User: The target is the DHFR domain of the bifunctional dihydrofolate reductase-thymidylate synthase from Glycine max.

Target sequence: TYQVVVAATQDWGIGKDGKLPWRLPTDLKFFKEITMKTSEPGKKNAIVMGRKTWESIPLEYRPLSGRLNVVLTRSGSFDIATAENVVICGSMSSALELLAASPYSLSIEKVFVIGGGQIFREALNVPGCEAIHLTEIQSSIECDTFMPPVDFTIFRPWYSSFPKVENNIRYSFTTYVR

Starting minibinder: SKEAERRIKELEKKIKKKLLEYIEKNKDKDLSLYDLYLAIEKAFDELIEEEEGVDEDFEENADDRLRFLMHKLYKEEKKRRAQ

Structure prediction before any mutation:
């Protein structure tokens, strides 16, 4: 199983022109904290992402530190294949099989899927997804990239933060569970 | 490529037709992004399966553009109903 972490507008926008159309330092800190947190010493978490999401991370920040970066692509790009803590898999299912087997089953505690829209199409509203950590952006922001809508007949809120305002953007964090 | 772009535009035309048909058939109901997504998900999978020589970039670009098209039509219809 795995959990999803994503920031989206009320109409499920997640990007514009290949990047985030908002700058929310608190959200970036929240993302880092939730994806890095482990309970067992010596273990780390895995973050699973599509090739376009990988490419959207500035070079100085990738691979994302302290976590196993699993990049889903069939093309086998050499630009992403050489770093420690980077693994390439051809599909969501092969990534989950890899992470459930030794040695990763011994060193990886949690698996987070972080996008993009095509990956969420496979991962979001299915039994393998046990939780969604959604940064709910309530301001109207133009996007050209969208994720599939969450199925709220399956997922219900478990925790919600108080509303925040940052850089003139109103948002909150909600964790949804099945 | 020019061929890939042409093929994606043809897919967009087919999906746009299905979305407009869905919207018309359901004009007496509240318009839901989730319901629109469900309506095109199966159609998109079938159309992609029919395409030959589909590589990863083609699938990703087509997927992104179809969700963009869906949202564009959703917003246009919501405006039309508000008038």
């Amino acid at each position: 199983t795995y959990q999803v972490v994503v920031a989206a507008t009320q109409d499920w926008g997640i990007g514009k022109d290949g990047k985030l159309p908002w700058r929310l330092p608190t959200d970036l800190k929240f993302f880092k904290e939730i994806t890095m947190k482990t309970s067992e010493p010596g273990k780390k978490n895995a973050i699973v992402m599509g090739r376009k999401t990988w490419e959207s991370i500035p070079l100085e920040y990738r691979p994302l530190s302290g976590r196993l970066n699993v990049v889903l692509t069939r093309s086998g790009s050499f630009d992403i294949a050489t770093a420690e803590n980077v693994v390439i898999c051809g599909s969501m299912s092969s990534a989950l099989e890899l992470l459930a087997a030794s040695p990763y089953s011994l060193s990886i505690e949690k698996v987070f899927v972080i996008g993009g829209g095509q990956i969420f199409r496979e991962a979001l509203n299915v039994p393998g997804c046990e939780a969604i950590h959604l940064t709910e952006i309530q301001s109207s922001i133009e996007c050209d990239t969208f994720m599939p809508p969450v199925d709220f007949t399956i997922f219900r809120p478990w925790y919600s933060s108080f509303p925040k305002v940052e850089n003139n953007i109103r948002y909150s964090f909600t964790t949804y569970v099945r | 490529s020019k061929e890939a772009e042409r093929r994606i535009k043809e897919l967009e035309k087919k999906i746009k037709k299905k979305l407009l048909e869905y919207i018309e058939k359901n004009k007496d109901k509240d318009l839901s992004l989730y319901d629109l997504y469900l309506a095109i998900e199966k159609a998109f999978d079938e159309l992609i399966e029919e395409e030959e020589g589909v590589d990863e970039d083609f699938e990703e670009n087509a997927d992104d553009r179809l969700r963009f098209l869906m949202h564009k039509l959703y917003k246009e219809e919501k405006k039309r109903r508000a008038q």

Advisor: Every structure and effect on binding here is a computational prediction, not a measurement.

User: I'm thinking about Y34R for the binder. Worth it?

Advisor: Not for binding; little difference is expected. Y34, on binder helix 2, rests against the target's P149 and hydrogen-bonds to its D151. Arginine gives up the proline contact but forms a salt bridge with D151, apparently an even trade. The starting design remains the baseline.

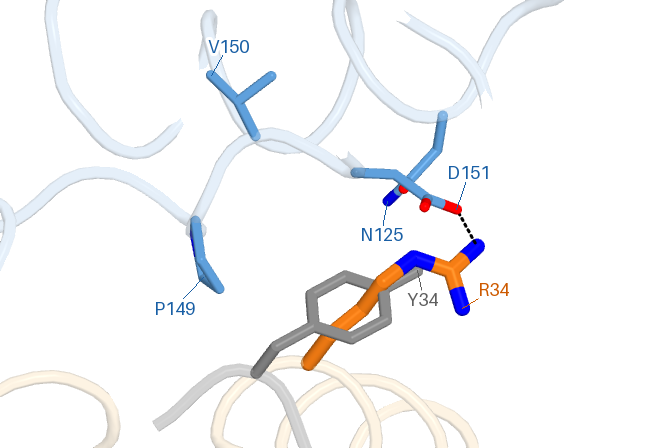
Y34R near target P149 and D151, with the old side chain gray, the new one orange and target residues blue. Each close-up shows one of several predicted models, with close polar atoms joined by dashes; the discussion ignores those that don't recur across predictions.

User: Say what Y34F does to the interaction with the target.

Advisor: Nothing notable; the predicted interaction holds. Phenylalanine still touches target P149 and D151 but lacks the hydroxyl for the hydrogen bond, which suggests that bond is dispensable. The baseline keeps Y34.

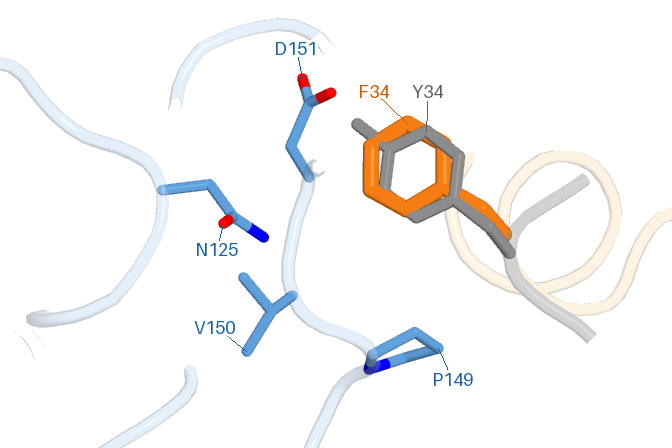
Y34F beside target P149, V150 and D151.

User: Will the target be bound less tightly after R67N?

Advisor: Yes, far less tightly, by prediction. R67, on binder helix 3, lies against target G117, F146, M147 and P148 and hydrogen-bonds to the F146 backbone. The mutant cannot be placed reliably on the target, so its contacts are unknown. Asparagine is probably too short to span that surface.

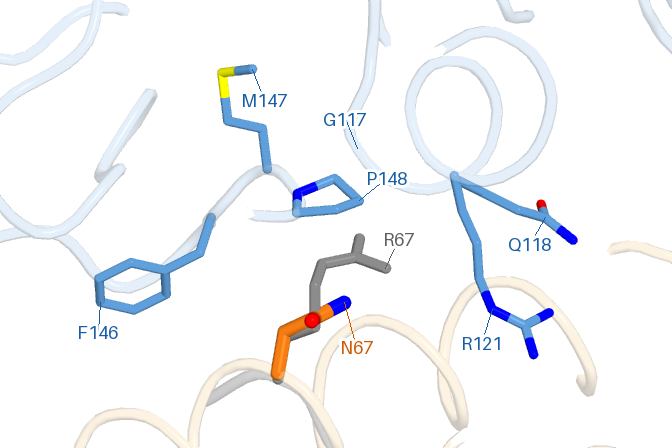
R67N with target G117, F146, M147 and P148.

User: Is F68A worth making?

Advisor: Not for binding, which is predicted to stay about the same. F68 on helix 3 touches target D144, while alanine touches target F146 instead. The large ring seems to add little, but removing it brings no advantage, so it stays.

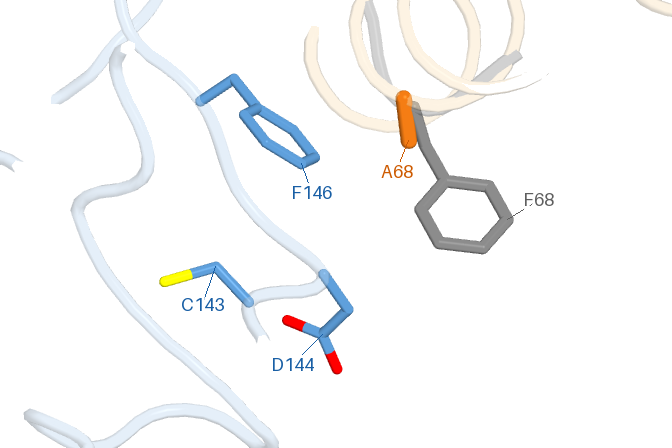
F68A near target D144 and F146.

User: What does D64H do to the interaction?

Advisor: It loosens the modelled interaction. D64 on helix 3 forms a salt bridge with target K52. Histidine instead hydrogen-bonds to the target's T145 and D144 backbone, and binder D57 loses its bridge to target R51. The new bonds apparently do not repay the lost charge pairing.

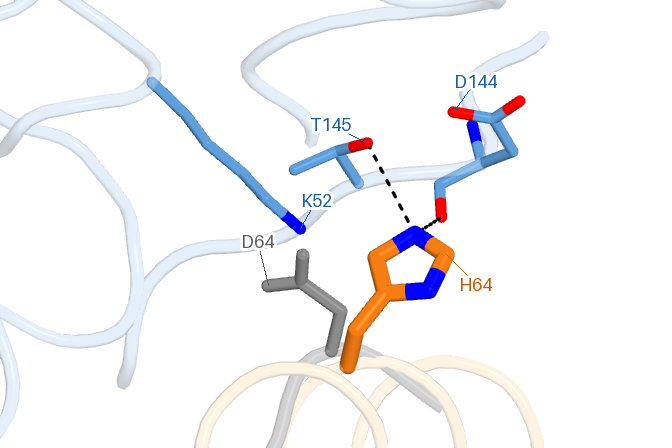
D64H among target K52, D144 and T145.

User: Is the target held less tightly after D63F?

Advisor: Yes, a large loss of binding is predicted. D63 on helix 3 sits against target Q118 and forms a salt bridge with target R121. No trustworthy bound arrangement emerges for the mutant. A bulky, uncharged ring is plausibly a poor match for this polar spot.

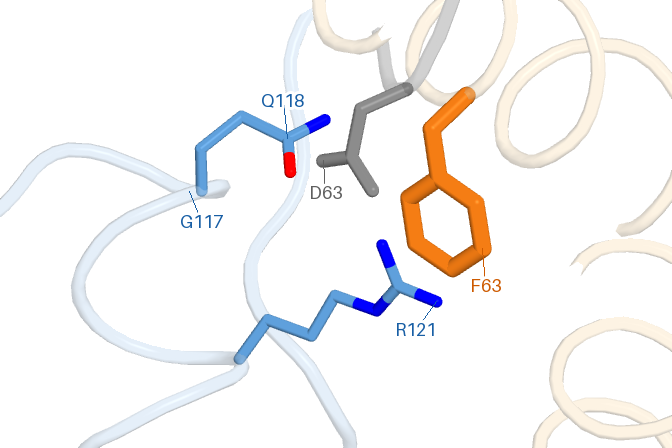
D63F with target G117, Q118 and R121.

User: How about L33H? Worth it?

Advisor: Probably not; binding is predicted to fall. L33 on helix 2 touches target D11. Histidine keeps that contact, reaches target P149 and hydrogen-bonds to target W12. However, binder Y34 and H71 lose their hydrogen bonds to the target, which may outweigh the gains, though the contacts do not settle the cause.

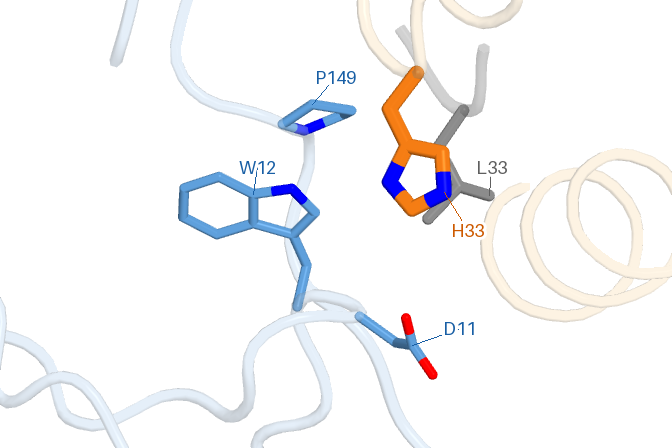
L33H beside target D11, W12 and P149.

User: Tell me what N61D does to the interaction.

Advisor: It tightens the predicted interaction. N61 on helix 3 hydrogen-bonds to target K52, and aspartate turns that into a salt bridge. Its shape is nearly the same, so the benefit likely comes from placing a negative charge beside the lysine without disturbing other contacts. N61D joins the baseline.

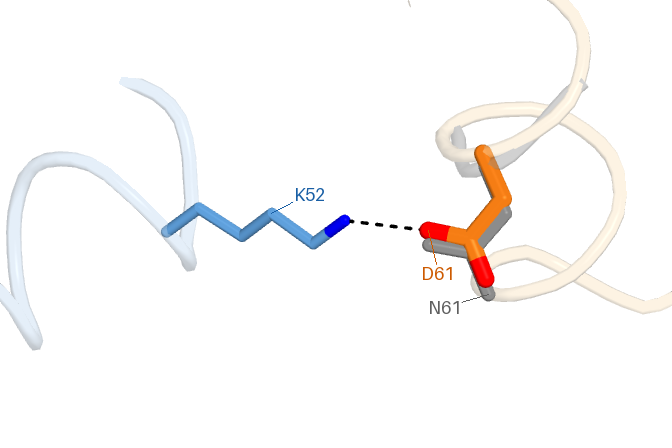
N61D next to target K52.

User: Will adding E60D leave the target less tightly bound?

Advisor: No, about equally tightly in the prediction. In this baseline, E60 on helix 3 touches target K52 and Q118. The shorter acid keeps those contacts and pairs with target R51, while binder D64 loses its bridge to K52. These shifts may cancel out, and E60 stays.

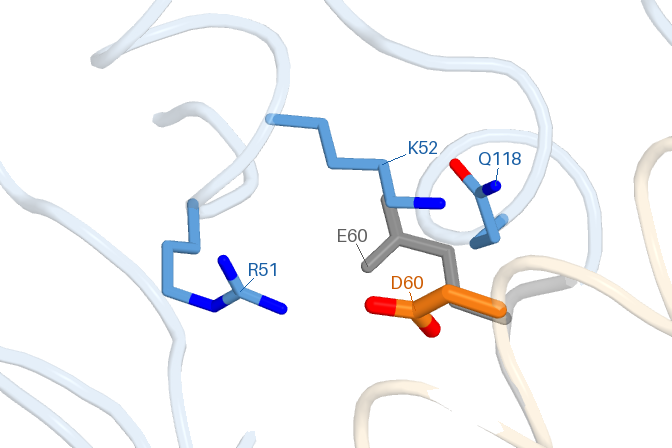
E60D among target R51, K52 and Q118.

User: Is D63F worth it with N61D in place?

Advisor: Probably not; binding is predicted to fall sharply. The ring lies against target Q118 and R121 but cannot form aspartate's salt bridge. Binder E41 and E59 pair with R121 instead, yet the mutant fares badly, suggesting that the acid's location matters.

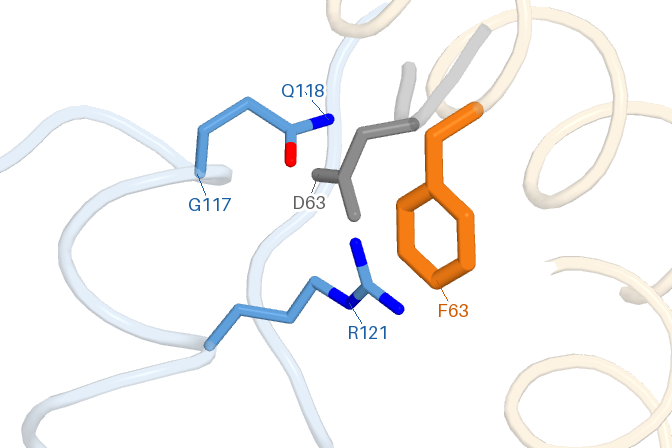
D63F near target Q118 and R121.

User: Say what E60W does to the interaction.

Advisor: It greatly loosens the computed interaction. Tryptophan keeps glutamate's contacts with target K52 and Q118, adds the target's G50 and R51, and hydrogen-bonds to Q118. Meanwhile, binder D63 loses hold of target Q118 and R121. Since aspartate is tolerated at position 60, the likely trouble is lost charge, bulk that displaces D63, or both.

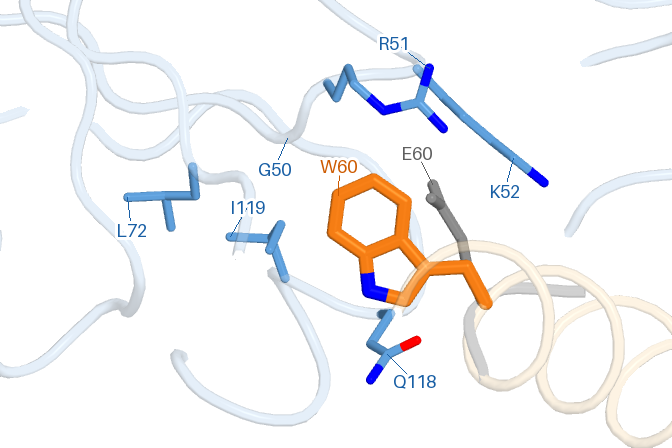
E60W with target G50, R51, K52 and Q118.

User: Will the target be bound less tightly after H71V?

Advisor: No, tighter binding is expected. H71 on helix 3 touches target D11 and F146 and hydrogen-bonds to the D11 backbone. Valine keeps both neighbours without that bond, while binder L33 and K75 settle against D11, and binder F68 against F146. A compact nonpolar side chain may let this patch fit more snugly. H71V joins N61D in the baseline.

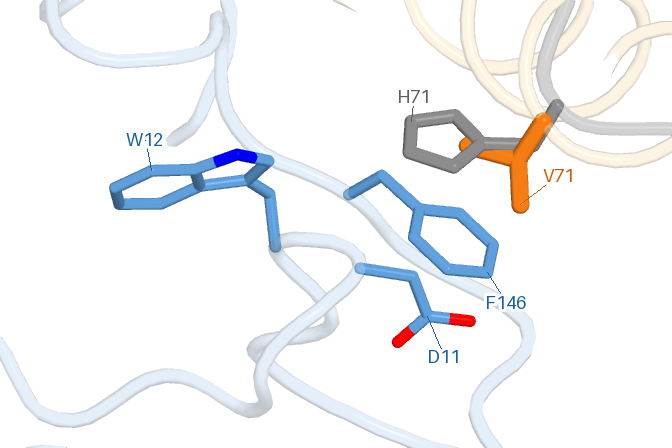
H71V beside target D11, W12 and F146.

User: I'm thinking about Y34R on this baseline. Worth it?

Advisor: Not for binding; no real shift is predicted. Arginine again exchanges tyrosine's contact with target P149 and hydrogen bond to target D151 for a salt bridge with D151. A new charge pair is evidently no guarantee of a gain, and Y34 stays.

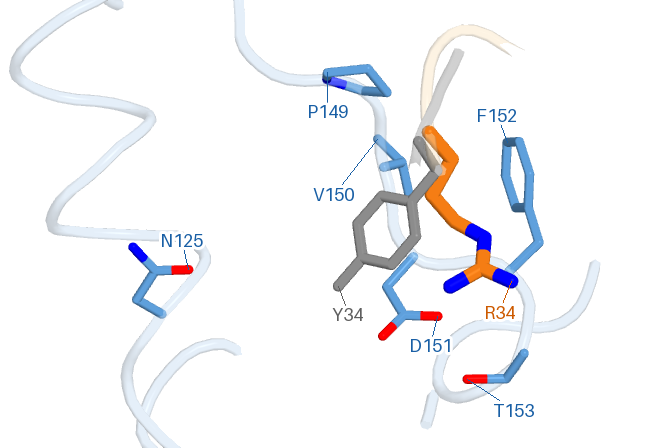
Y34R near target P149, V150 and D151.

User: What does D63F do to the interaction now that V71 is present?

Advisor: It severely weakens predicted binding. The mutant has no dependable placement on the target, so there are no new contacts to read. The valine apparently cannot make up for removing the acid that meets target Q118 and R121.

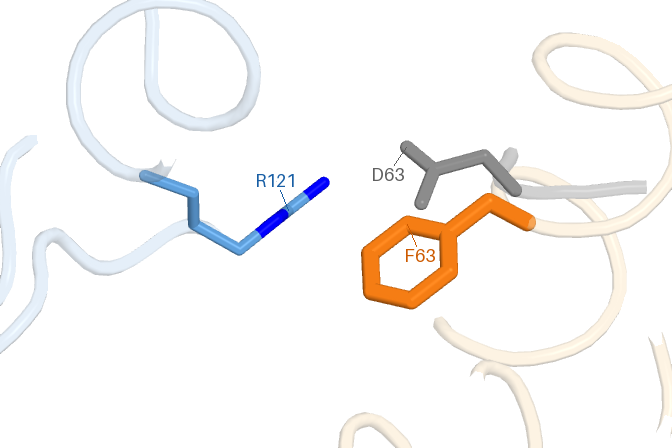
D63F with target R121, the old binder laid onto the new pose.

User: Does R67N leave the target less tightly bound on this baseline?

Advisor: Yes, much less tightly, as modelled. Asparagine still touches target F146 and hydrogen-bonds to its backbone, but loses arginine's contacts with target G117, M147 and P148. This suggests that the hydrogen bond alone is insufficient and that arginine's long reach matters.

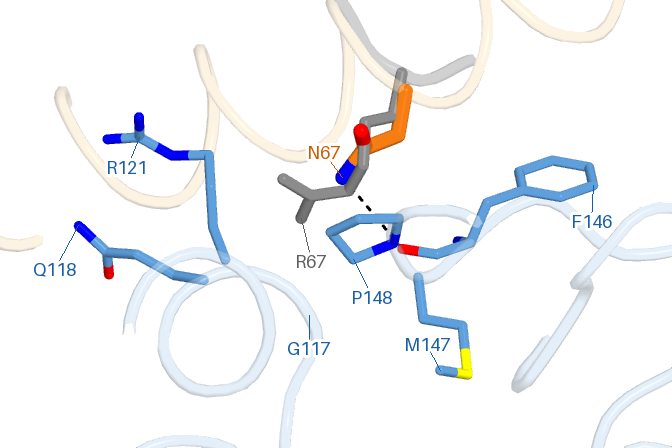
R67N among target G117, F146, M147 and P148.

User: Would K75H be worth making?

Advisor: Probably, yes. A slight gain in binding is predicted. K75 on helix 3 forms a salt bridge with target D11; histidine stays against D11 and hydrogen-bonds to it instead. Elsewhere, binder L33 reaches target W12 and binder E60 pairs with target R51, although binder R67 comes close to the like-charged target R121. These mixed shifts leave the cause unclear. K75H enters the baseline.

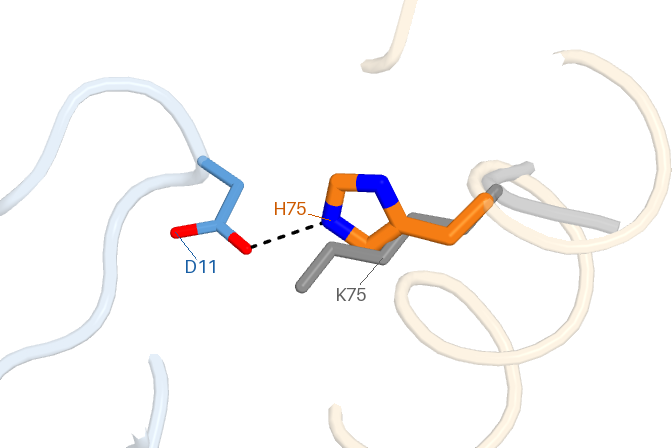
K75H next to target D11.

User: Say what D63F does to the interaction with H75 in place.

Advisor: It loosens the predicted interaction by a wide margin. Phenylalanine touches target Q118 and R121, but the salt bridge from position 63 is gone. Binder E41 and E59 again pair with R121 without rescuing the mutant, so D63 stays.

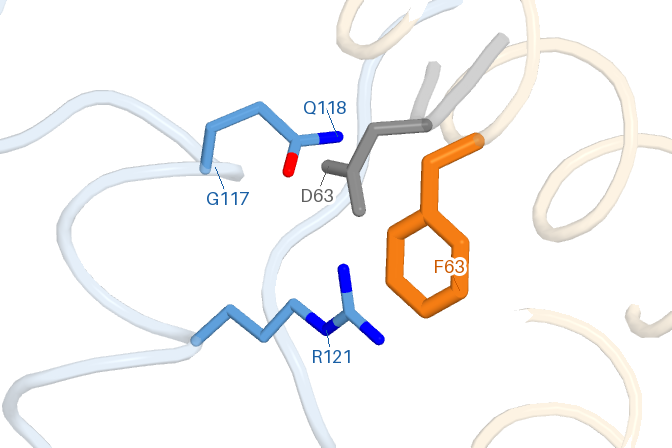
D63F beside target G117, Q118 and R121.

User: Which design comes out best overall?

Advisor: The one carrying N61D, H71V and K75H. It is predicted to bind far better than the starting design, and its interface is modelled with confidence.

Final sequence: SKEAERRIKELEKKIKKKLLEYIEKNKDKDLSLYDLYLAIEKAFDELIEEEEGVDEDFEEDADDRLRFLMVKLYHEEKKRRAQ

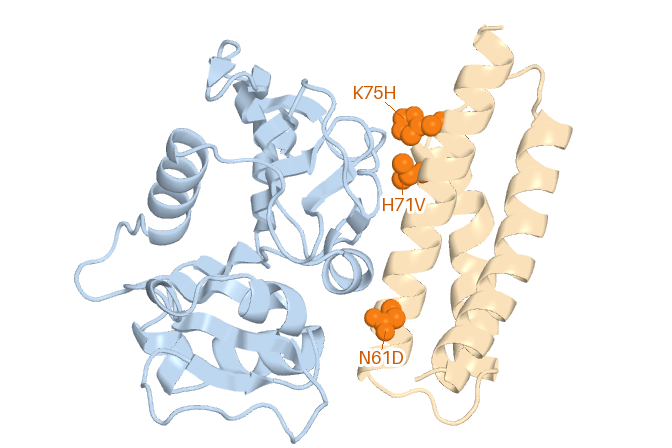
The final complex, with the target pale blue, the binder pale orange and the side chains changed by N61D, H71V and K75H as orange spheres.

User: What does this target want from a binder?

Advisor: The predictions favor an acidic stretch on binder helix 3 facing the target's R51, K52, R74 and R121. Within it, they favor aspartate at 63 for R121, aspartates at 61 and 64 for K52, and either acid at 60. Binder E56, D57 and E59 also form salt bridges there, though no mutant tests them. At 67, they favor a long arginine lying across target G117 and F146 to P148.

Near target D11 and F146, a compact valine is preferred at binder position 71, and histidine has a slight edge over lysine at 75. On helix 2, leucine fares better than histidine at 33. There is latitude at 34, which accepts tyrosine, phenylalanine or arginine, and back on helix 3 at 68, which accepts alanine.

The predictions argue against replacing the acids at 60, 63 or 64 with ring-bearing side chains, and against shortening R67 to asparagine. They also warn against choosing a side chain just because it touches more of the target, since its neighbours may lose their own contacts.